Binding the UPF0102 protein FJY46_01195 from Betaproteobacteria at this site is a problem of fitting helices against nonpolar side chains and exposed backbone. The former call for close packing, the latter for hydrogen-bond partners.

Target sequence: MEKTLADSKRRAQQAAQRGRQAEDQACDWLTRQGLVLVERNSRFRGGEIDLVMRDKTSIVFVEVRYRSHMAYGGALASLNPKKQSRIRHAASCYLQRTYGNCHWPSCRFDVILIQAGTLSWIPGAF

Starting 67-residue minibinder: MSPAQEVIKFLRESTPEARRMKAAGEEFLRENPGATLVELIAYLAEKLGMSLPEVVELMQKHYRPPQ

Predicted structure:
């Protein structure tokens, strides 16, 4: 009984660690490309942003997609126009919170796709 | 010009695969002028029978923007 509870807690920690590992992998990759991390897991009503990064003077909002399977339409199938719109809304909320009525920097939306062990970077994805 | 339109416009037709990708992309964007780059990539993967990483790799290999 106690052994089974300890195993459940360990498995939950491992699942959370795998989720963070995917975001860490994406962040490390983009940092090697010259981007600087600003914030992770920014949440707003109706949307969230996985990574907020800076590319020189531009703000880059990054969506990280992970799939273990090779399938046509795989990891991008759920990144439909509605999901894109929610991410755009969250980005607007971030910019209002951070810059308000000051000059807003240019921004773009990138996707990091991790599928079957391959990382693909799609700059300006949407 | 959108990122999807830019990538297709400046895709070099160096190989038969690149030519097929450019032709398919032009057709899709003609019918869907507001399509985003991820929507284009998803379409091309299905249209050309390629995985998503393969489409991205082929695009990056042959995309040559002007200086």
């Amino acid at each position: 009984m106690e052994k089974t509870l300890a195993d459940s807690k360990r498995r939950a920690q491992q699942a959370a660690q795998r989720g963070r590992q995917a975001e860490d992998q994406a962040c490390d990759w983009l940092t090697r490309q010259g981007l600087v991390l600003v914030e992770r897991n920014s949440r707003f009503r109706g949307g969230e942003i996985d990574l907020v990064m800076r590319d020189k003077t531009s703000i880059v909002f990054v969506e990280v997609r992970y799939r273990s399977h090779m399938a046509y339409g795989g990891a991008l199938a759920s990144l439909n126009p509605k999901k894109q719109s929610r991410i755009r809304h969250a980005a607007s909320c971030y910019l209002q919170r951070t810059y308000g009525n000051c000059h807003w920097p240019s921004c773009r939306f990138d996707v990091i796709l991790i599928q079957a062990g391959t990382l693909s970077w799609i700059p300006g994805a949407f | 010009m959108s990122p999807a339109q830019e990538v297709i416009k400046f895709l070099r037709e160096s190989t038969p695969e690149a030519r097929r990708m450019k032709a398919a992309g032009e057709e899709f964007l003609r019918e869907n002028p507001g399509a985003t780059l991820v929507e284009l990539i998803a379409y091309l993967a299905e249209k050309l029978g390629m995985s998503l990483p393969e489409v991205v790799e082929l695009m990056q290999k042959h995309y040559r923007p002007p200086q």

All structures and effects on binding are computed, not measured. Every substitution is in the binder, and the parent sequence is the best design so far.

## Design 1: p.Leu37Phe

Leu37, in helix 3, packs against target Ile122 and Ala125 and forms a backbone hydrogen bond with the latter. The variant's predicted grip is looser than the parent's. No reliable pose emerges, perhaps because the ring crowds this backbone pairing.

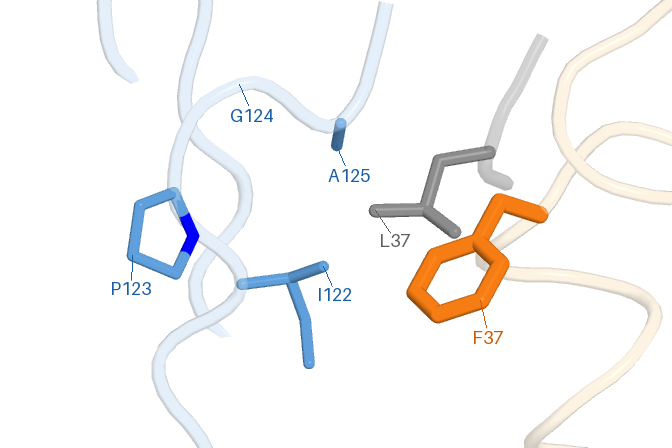
p.Leu37Phe beside target Ile122 and Ala125, with the old side chain gray, the new one orange and target residues blue. Dashes in these pictures mark polar contacts in a single prediction; the text goes by what most predictions agree on, which may be fewer bonds.

## Design 2: p.Val38Phe and p.Ala45Phe

In helix 3, Val38 contacts target Leu79, Val111, Ile122 and Ala125, pairing backbones with the last, while Ala45 grazes target Tyr72. The variant is annotated as affinity-lowering in the prediction. Its placement is uncertain, and either ring could be too bulky.

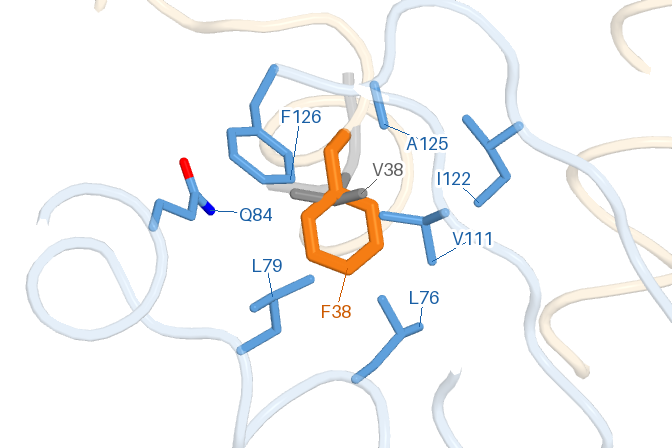
p.Val38Phe among target Leu79, Val111, Ile122 and Ala125.

## Design 3: p.Leu52Phe

Leu52, in helix 4, rests on target Gly74, Leu76 and Leu113. For the modelled complex, this is an affinity-reducing change. The binding mode is unresolved; a rigid ring may fit poorly against the target loop.

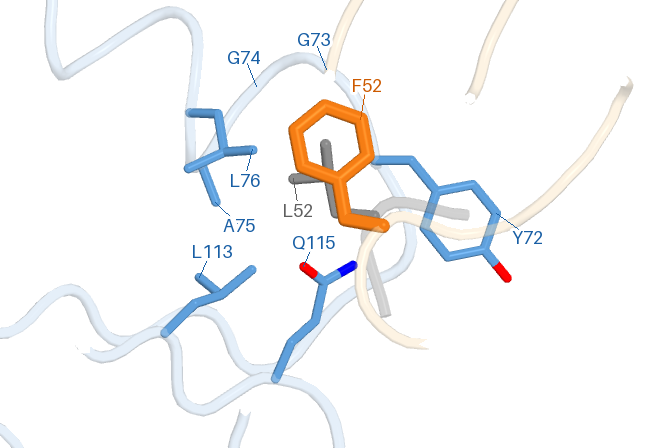
p.Leu52Phe near target Gly74, Leu76 and Leu113.

## Design 4: p.Glu39Ser and p.Pro53Asn

Glu39, in helix 3, brushes target Pro81 and Gln84, and Pro53, in helix 4, lies against target Gln115 and Thr118. If both substitutions go ahead, the parent sequence is expected to remain the better binder. Without a dependable pose, neither can be singled out.

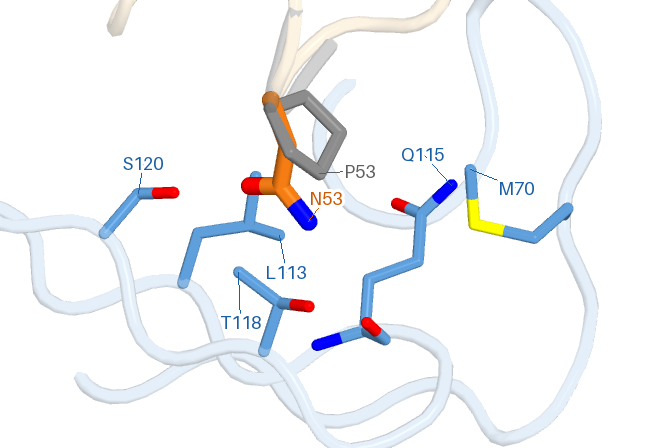
p.Pro53Asn overlaid on the parent's pose near target Gln115 and Thr118.

## Design 5: p.Pro3Leu and p.Leu37Thr

Pro3, in helix 1, only just reaches target Gly124, while Leu37 covers target Ile122 and Ala125. Modelling suggests that the binder loses affinity. No convincing complex results. Threonine's hydroxyl may suit this nonpolar patch poorly, but Leu3 could also contribute.

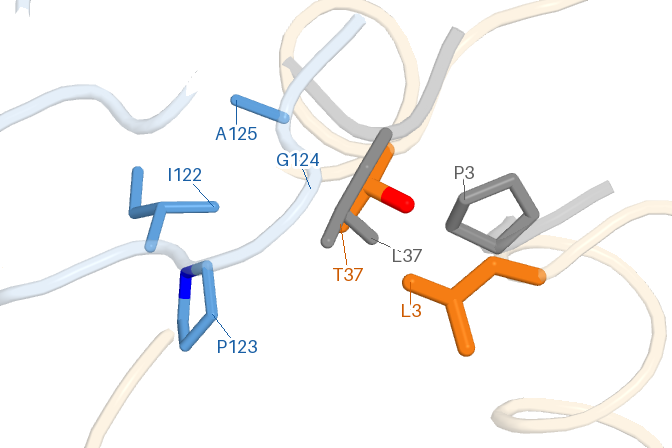
p.Leu37Thr and p.Pro3Leu near target Ile122, Gly124 and Ala125.

## Design 6: p.Glu39Pro

Glu39 makes only marginal contact with target Pro81 and Gln84. The variant's affinity is estimated to be lower than the parent's. Its pose is uncertain, and such slight original contacts do not explain the loss.

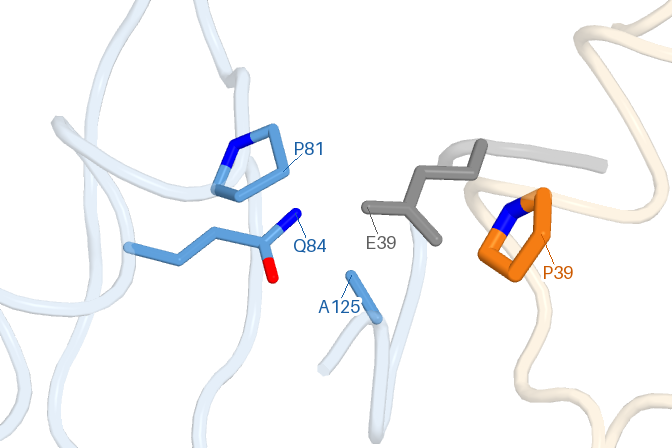
p.Glu39Pro near target Pro81 and Gln84.

## Design 7: p.Leu52Tyr and p.Val56Leu

Leu52 meets target Gly74, Leu76 and Leu113, and Val56, a turn along helix 4, meets target Ser120 and Ile122. The computed grip is looser than before, with no trustworthy pose. Both side chains grow, so crowding at either is plausible.

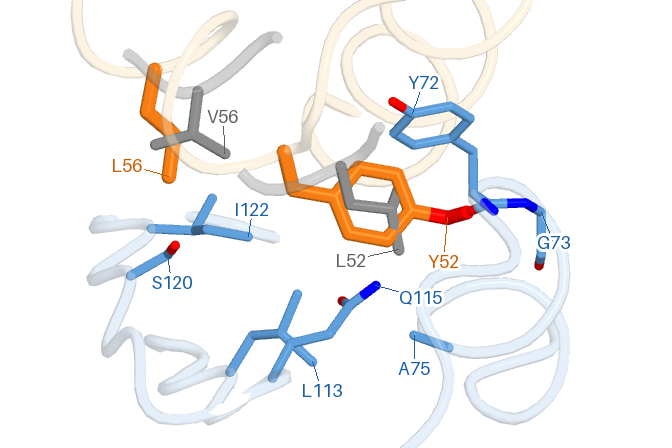
p.Leu52Tyr and p.Val56Leu near target Leu113, Ser120 and Ile122.

## Design 8: p.Glu39Asp and p.Val56Ala

Glu39 skims target Pro81 and Gln84, while Val56 sits on target Ser120 and Ile122. The prediction classes this pair as affinity-lowering. The binder cannot be placed reliably. Alanine may leave Ile122 less covered, though this design alone cannot separate the substitutions.

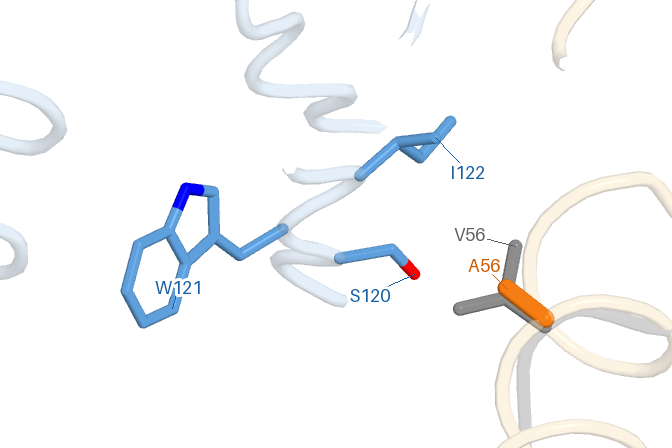
p.Val56Ala overlaid on the parent's pose beside target Ser120 and Ile122.

## Design 9: p.Glu39Asp

Glu39, at the fringe by target Pro81 and Gln84, is shortened by one methylene. In the modelled complex, this is a strongly affinity-enhancing change, and the variant becomes the parent sequence. Asp39 only grazes target Gln84, and binder Val38 loses contact with target Val111, so the contacts do not explain the gain. The result does implicate Ala56 in the preceding loss.

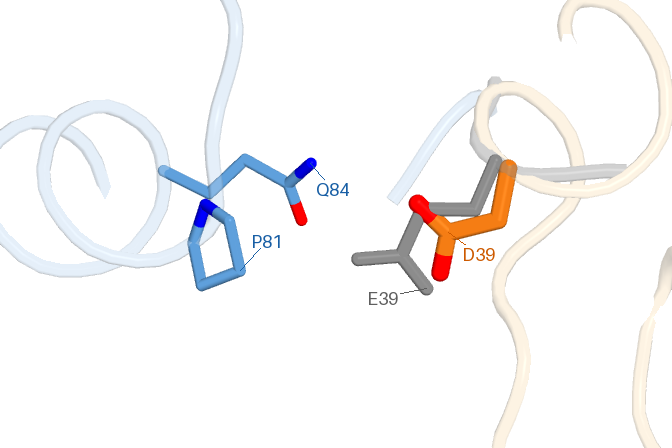
p.Glu39Asp near target Pro81 and Gln84.

## Design 10: p.Val38Leu

Val38 now touches target Leu76 and Ala125 and hydrogen-bonds to the latter's backbone. With this substitution, the parent sequence is predicted to be outperformed, and Leu38 is carried forward. It keeps those interactions and adds target Leu79 and Val111, suggesting that its longer reach fills the hydrophobic patch better. Elsewhere, binder Leu52 gains target Tyr72, and binder Pro53 loses target Gln115.

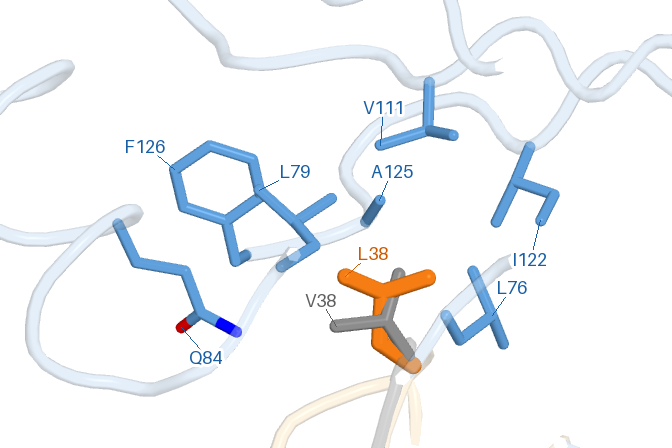
p.Val38Leu among target Leu76, Leu79, Val111 and Ala125.

## Design 11: p.Leu52Lys

Leu52 packs against target Tyr72, Leu76 and Leu113. Modelling suggests a large loss of affinity. No credible pose remains. A positive charge may be unwelcome beside these hydrophobic residues and the loop's backbone NH groups.

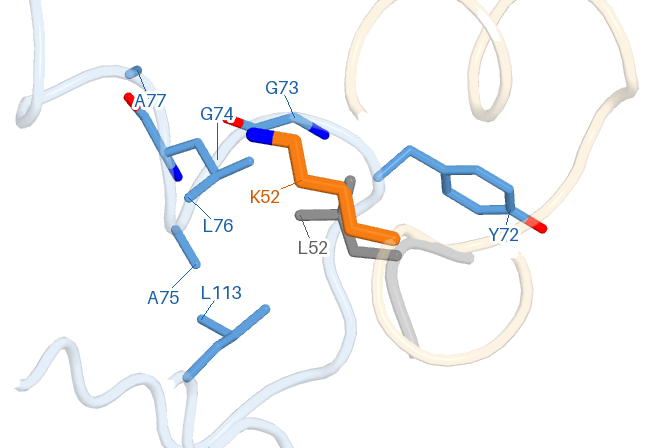
p.Leu52Lys overlaid on the parent's pose near target Tyr72, Leu76 and Leu113.

## Design 12: p.Leu52Glu

The same leucine, against target Tyr72, Leu76 and Leu113, becomes acidic. Affinity is estimated to be lower than the parent's. Glu52 touches target Leu76 and hydrogen-bonds to its backbone but loses the other two contacts, while binder Pro53 trades target Thr118 for Leu113 and Gln115. In this background, the hydrogen bond apparently does not repay the lost packing.

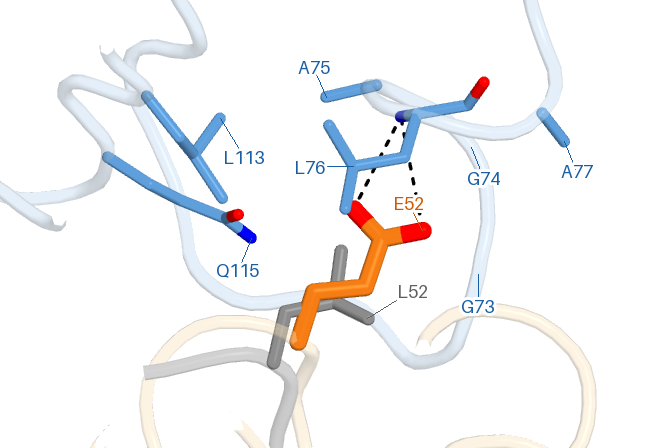
p.Leu52Glu near target Leu76 and Leu113.

## Design 13: p.Gln60His

Gln60, in helix 4, hydrogen-bonds to the backbone of target Trp121. The variant's predicted grip is tighter, and it becomes the parent sequence. His60 preserves the bond and also rests on target Pro123, so the imidazole probably helps by combining a polar group with a flat packing surface.

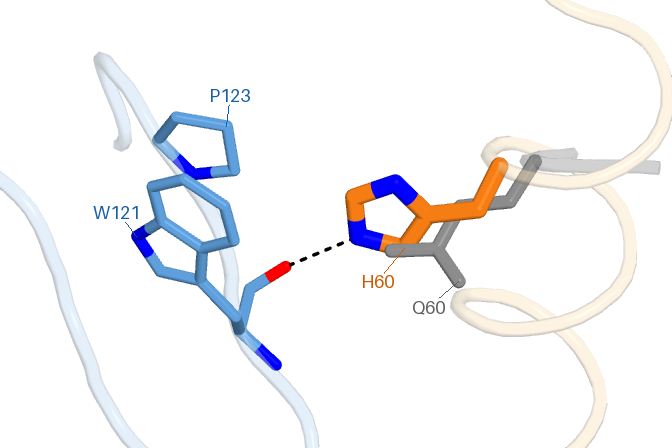
p.Gln60His beside target Trp121 and Pro123.

## Design 14: p.Pro3Arg and p.Leu29Val

Pro3 now lies against target Gly124, whereas Leu29, in helix 2, has no persistent target contact. The variant is annotated as affinity-enhancing in the prediction, and both substitutions are retained. Arg3 still touches target Gly124 and Val29 makes no lasting contact, leaving the gain unexplained and the credit undivided.

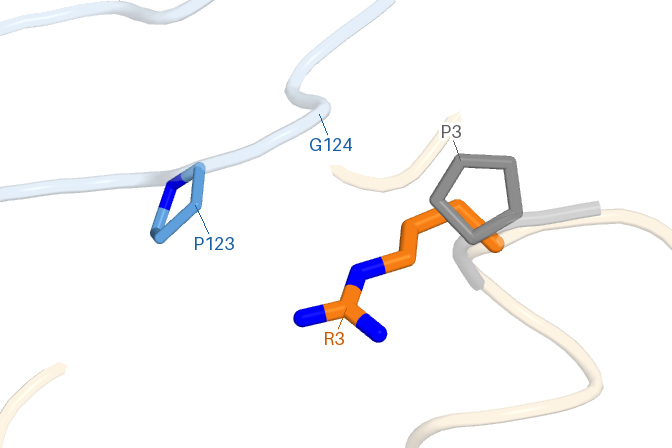
p.Pro3Arg near target Pro123 and Gly124.

## Design 15: p.Ala42Met and p.Leu52Glu

Ala42, in helix 3, makes no steady target contact, and Leu52 touches target Leu76 and Leu113. For the computed complex, the pair is an affinity-enhancing change, and both enter the parent sequence.

Met42 reaches target Leu76 and Ala77. Glu52 contacts target Gly74 and Leu76 and hydrogen-bonds to the backbone of target Ala75 and Leu76, while binder Pro53 gains target Leu113. Methionine may supply nonpolar cover that lets glutamate's hydrogen bonds pay off. However, Met42 is not tested alone, and the parent has changed since design 12.

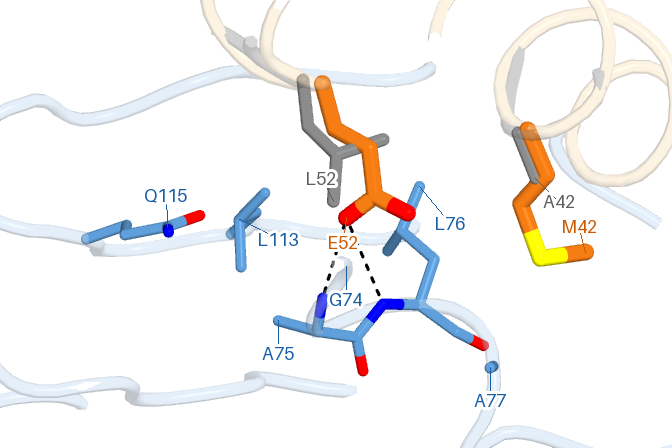
p.Ala42Met and p.Leu52Glu around target Ala75, Leu76 and Ala77.

## Design 16: p.Leu37Val

Leu37 covers target Ile122 and Ala125 and pairs with the latter's backbone. If the substitution goes ahead, the parent sequence is expected to be roughly matched; Leu37 stays. Val37 loses target Ile122 but keeps both interactions with Ala125, suggesting that these matter more here.

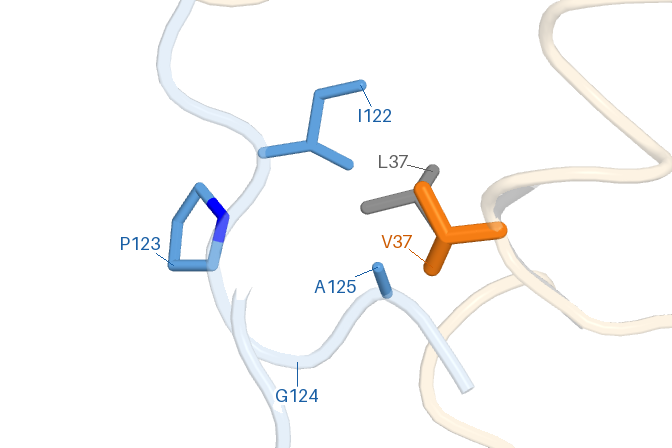
p.Leu37Val beside target Ile122 and Ala125.

## Design 17: p.Glu52Ile and p.Val56Ile

Glu52 lies against target Gly74 and Leu76, bonding to the backbone of Ala75 and Leu76, while Val56 contacts target Ser120 and Ile122. Modelling suggests that the binder loses affinity. Ile52 touches target Leu76 and Leu113 but cannot form those bonds, and Ile56 keeps valine's partners. Binder Leu38 also loses packing with target Ile122, Ala125 and Phe126. Either the missing bonds or a bulk-driven shift could be responsible.

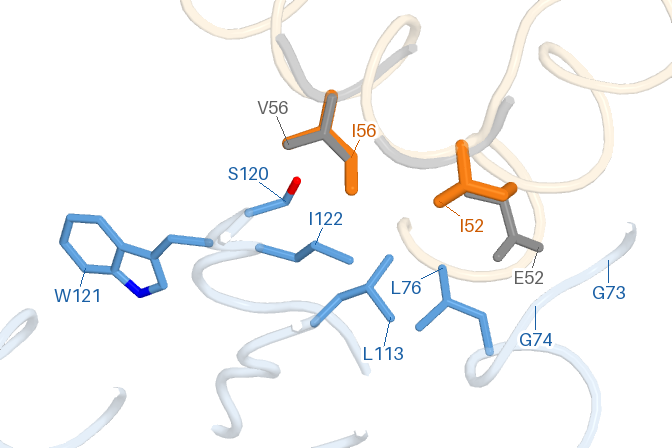
p.Glu52Ile and p.Val56Ile near target Leu76, Leu113, Ser120 and Ile122.

## Design 18: p.Glu52Gln

Glu52, the hydrogen-bond partner of target Ala75 and Leu76, is replaced by its neutral amide. Affinity is estimated to be close to that of the parent sequence, which is kept. Gln52 reproduces both bonds and the packing on target Gly74 and Leu76, implying that hydrogen bonding matters more than negative charge.

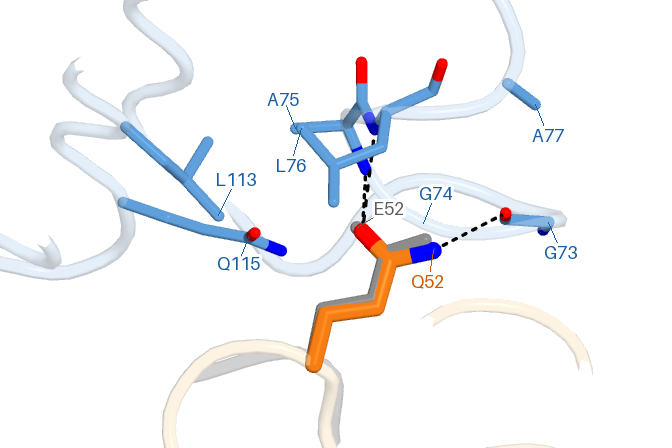
p.Glu52Gln beside target Gly74, Ala75 and Leu76.

## Final sequence and site requirements

Design 15 is the best overall, with a confidently modelled interface and far stronger predicted binding than the start. It carries p.Pro3Arg, p.Leu29Val, p.Val38Leu, p.Glu39Asp, p.Ala42Met, p.Leu52Glu and p.Gln60His.

Final sequence: MSRAQEVIKFLRESTPEARRMKAAGEEFVRENPGATLLDLIMYLAEKLGMSEPEVVELMHKHYRPPQ

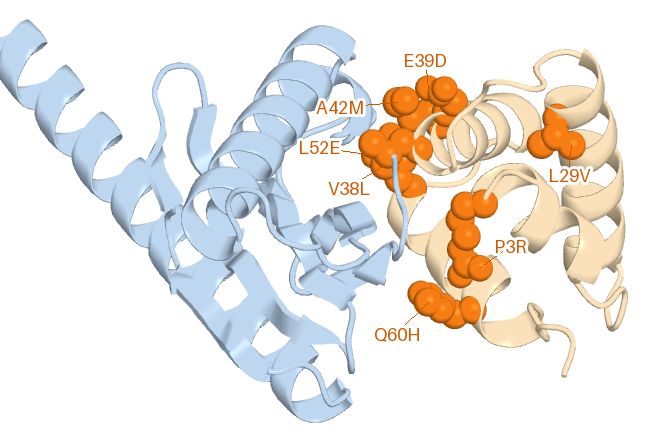
The final complex, with the target pale blue, the binder pale orange and side chains that differ from the start as orange spheres.

The predictions favor an aliphatic face on binder helix 3, anchored by backbone hydrogen bonds from positions 37 and 38 to target Ala125. Position 37 accepts leucine or valine. Position 38 prefers leucine, which spans target Leu76, Leu79, Val111, Ile122, Ala125 and Phe126, while binder Ile41 and Met42 add cover over target Leu76. Aspartate is strongly favored at position 39, for reasons the contacts do not reveal.

On helix 4, the predictions favor glutamate or glutamine at position 52, in the presence of Met42, to engage the backbone of target Ala75 and Leu76. They also favor valine at 56 against target Ile122 and histidine at 60 by the backbone of target Trp121. They argue against phenylalanine at 37 or 52, proline at 39, alanine at 56 and especially lysine at 52. Aromatic rings at 38 and 45 and larger residues at 56 are also suspect, although they appear only in paired substitutions.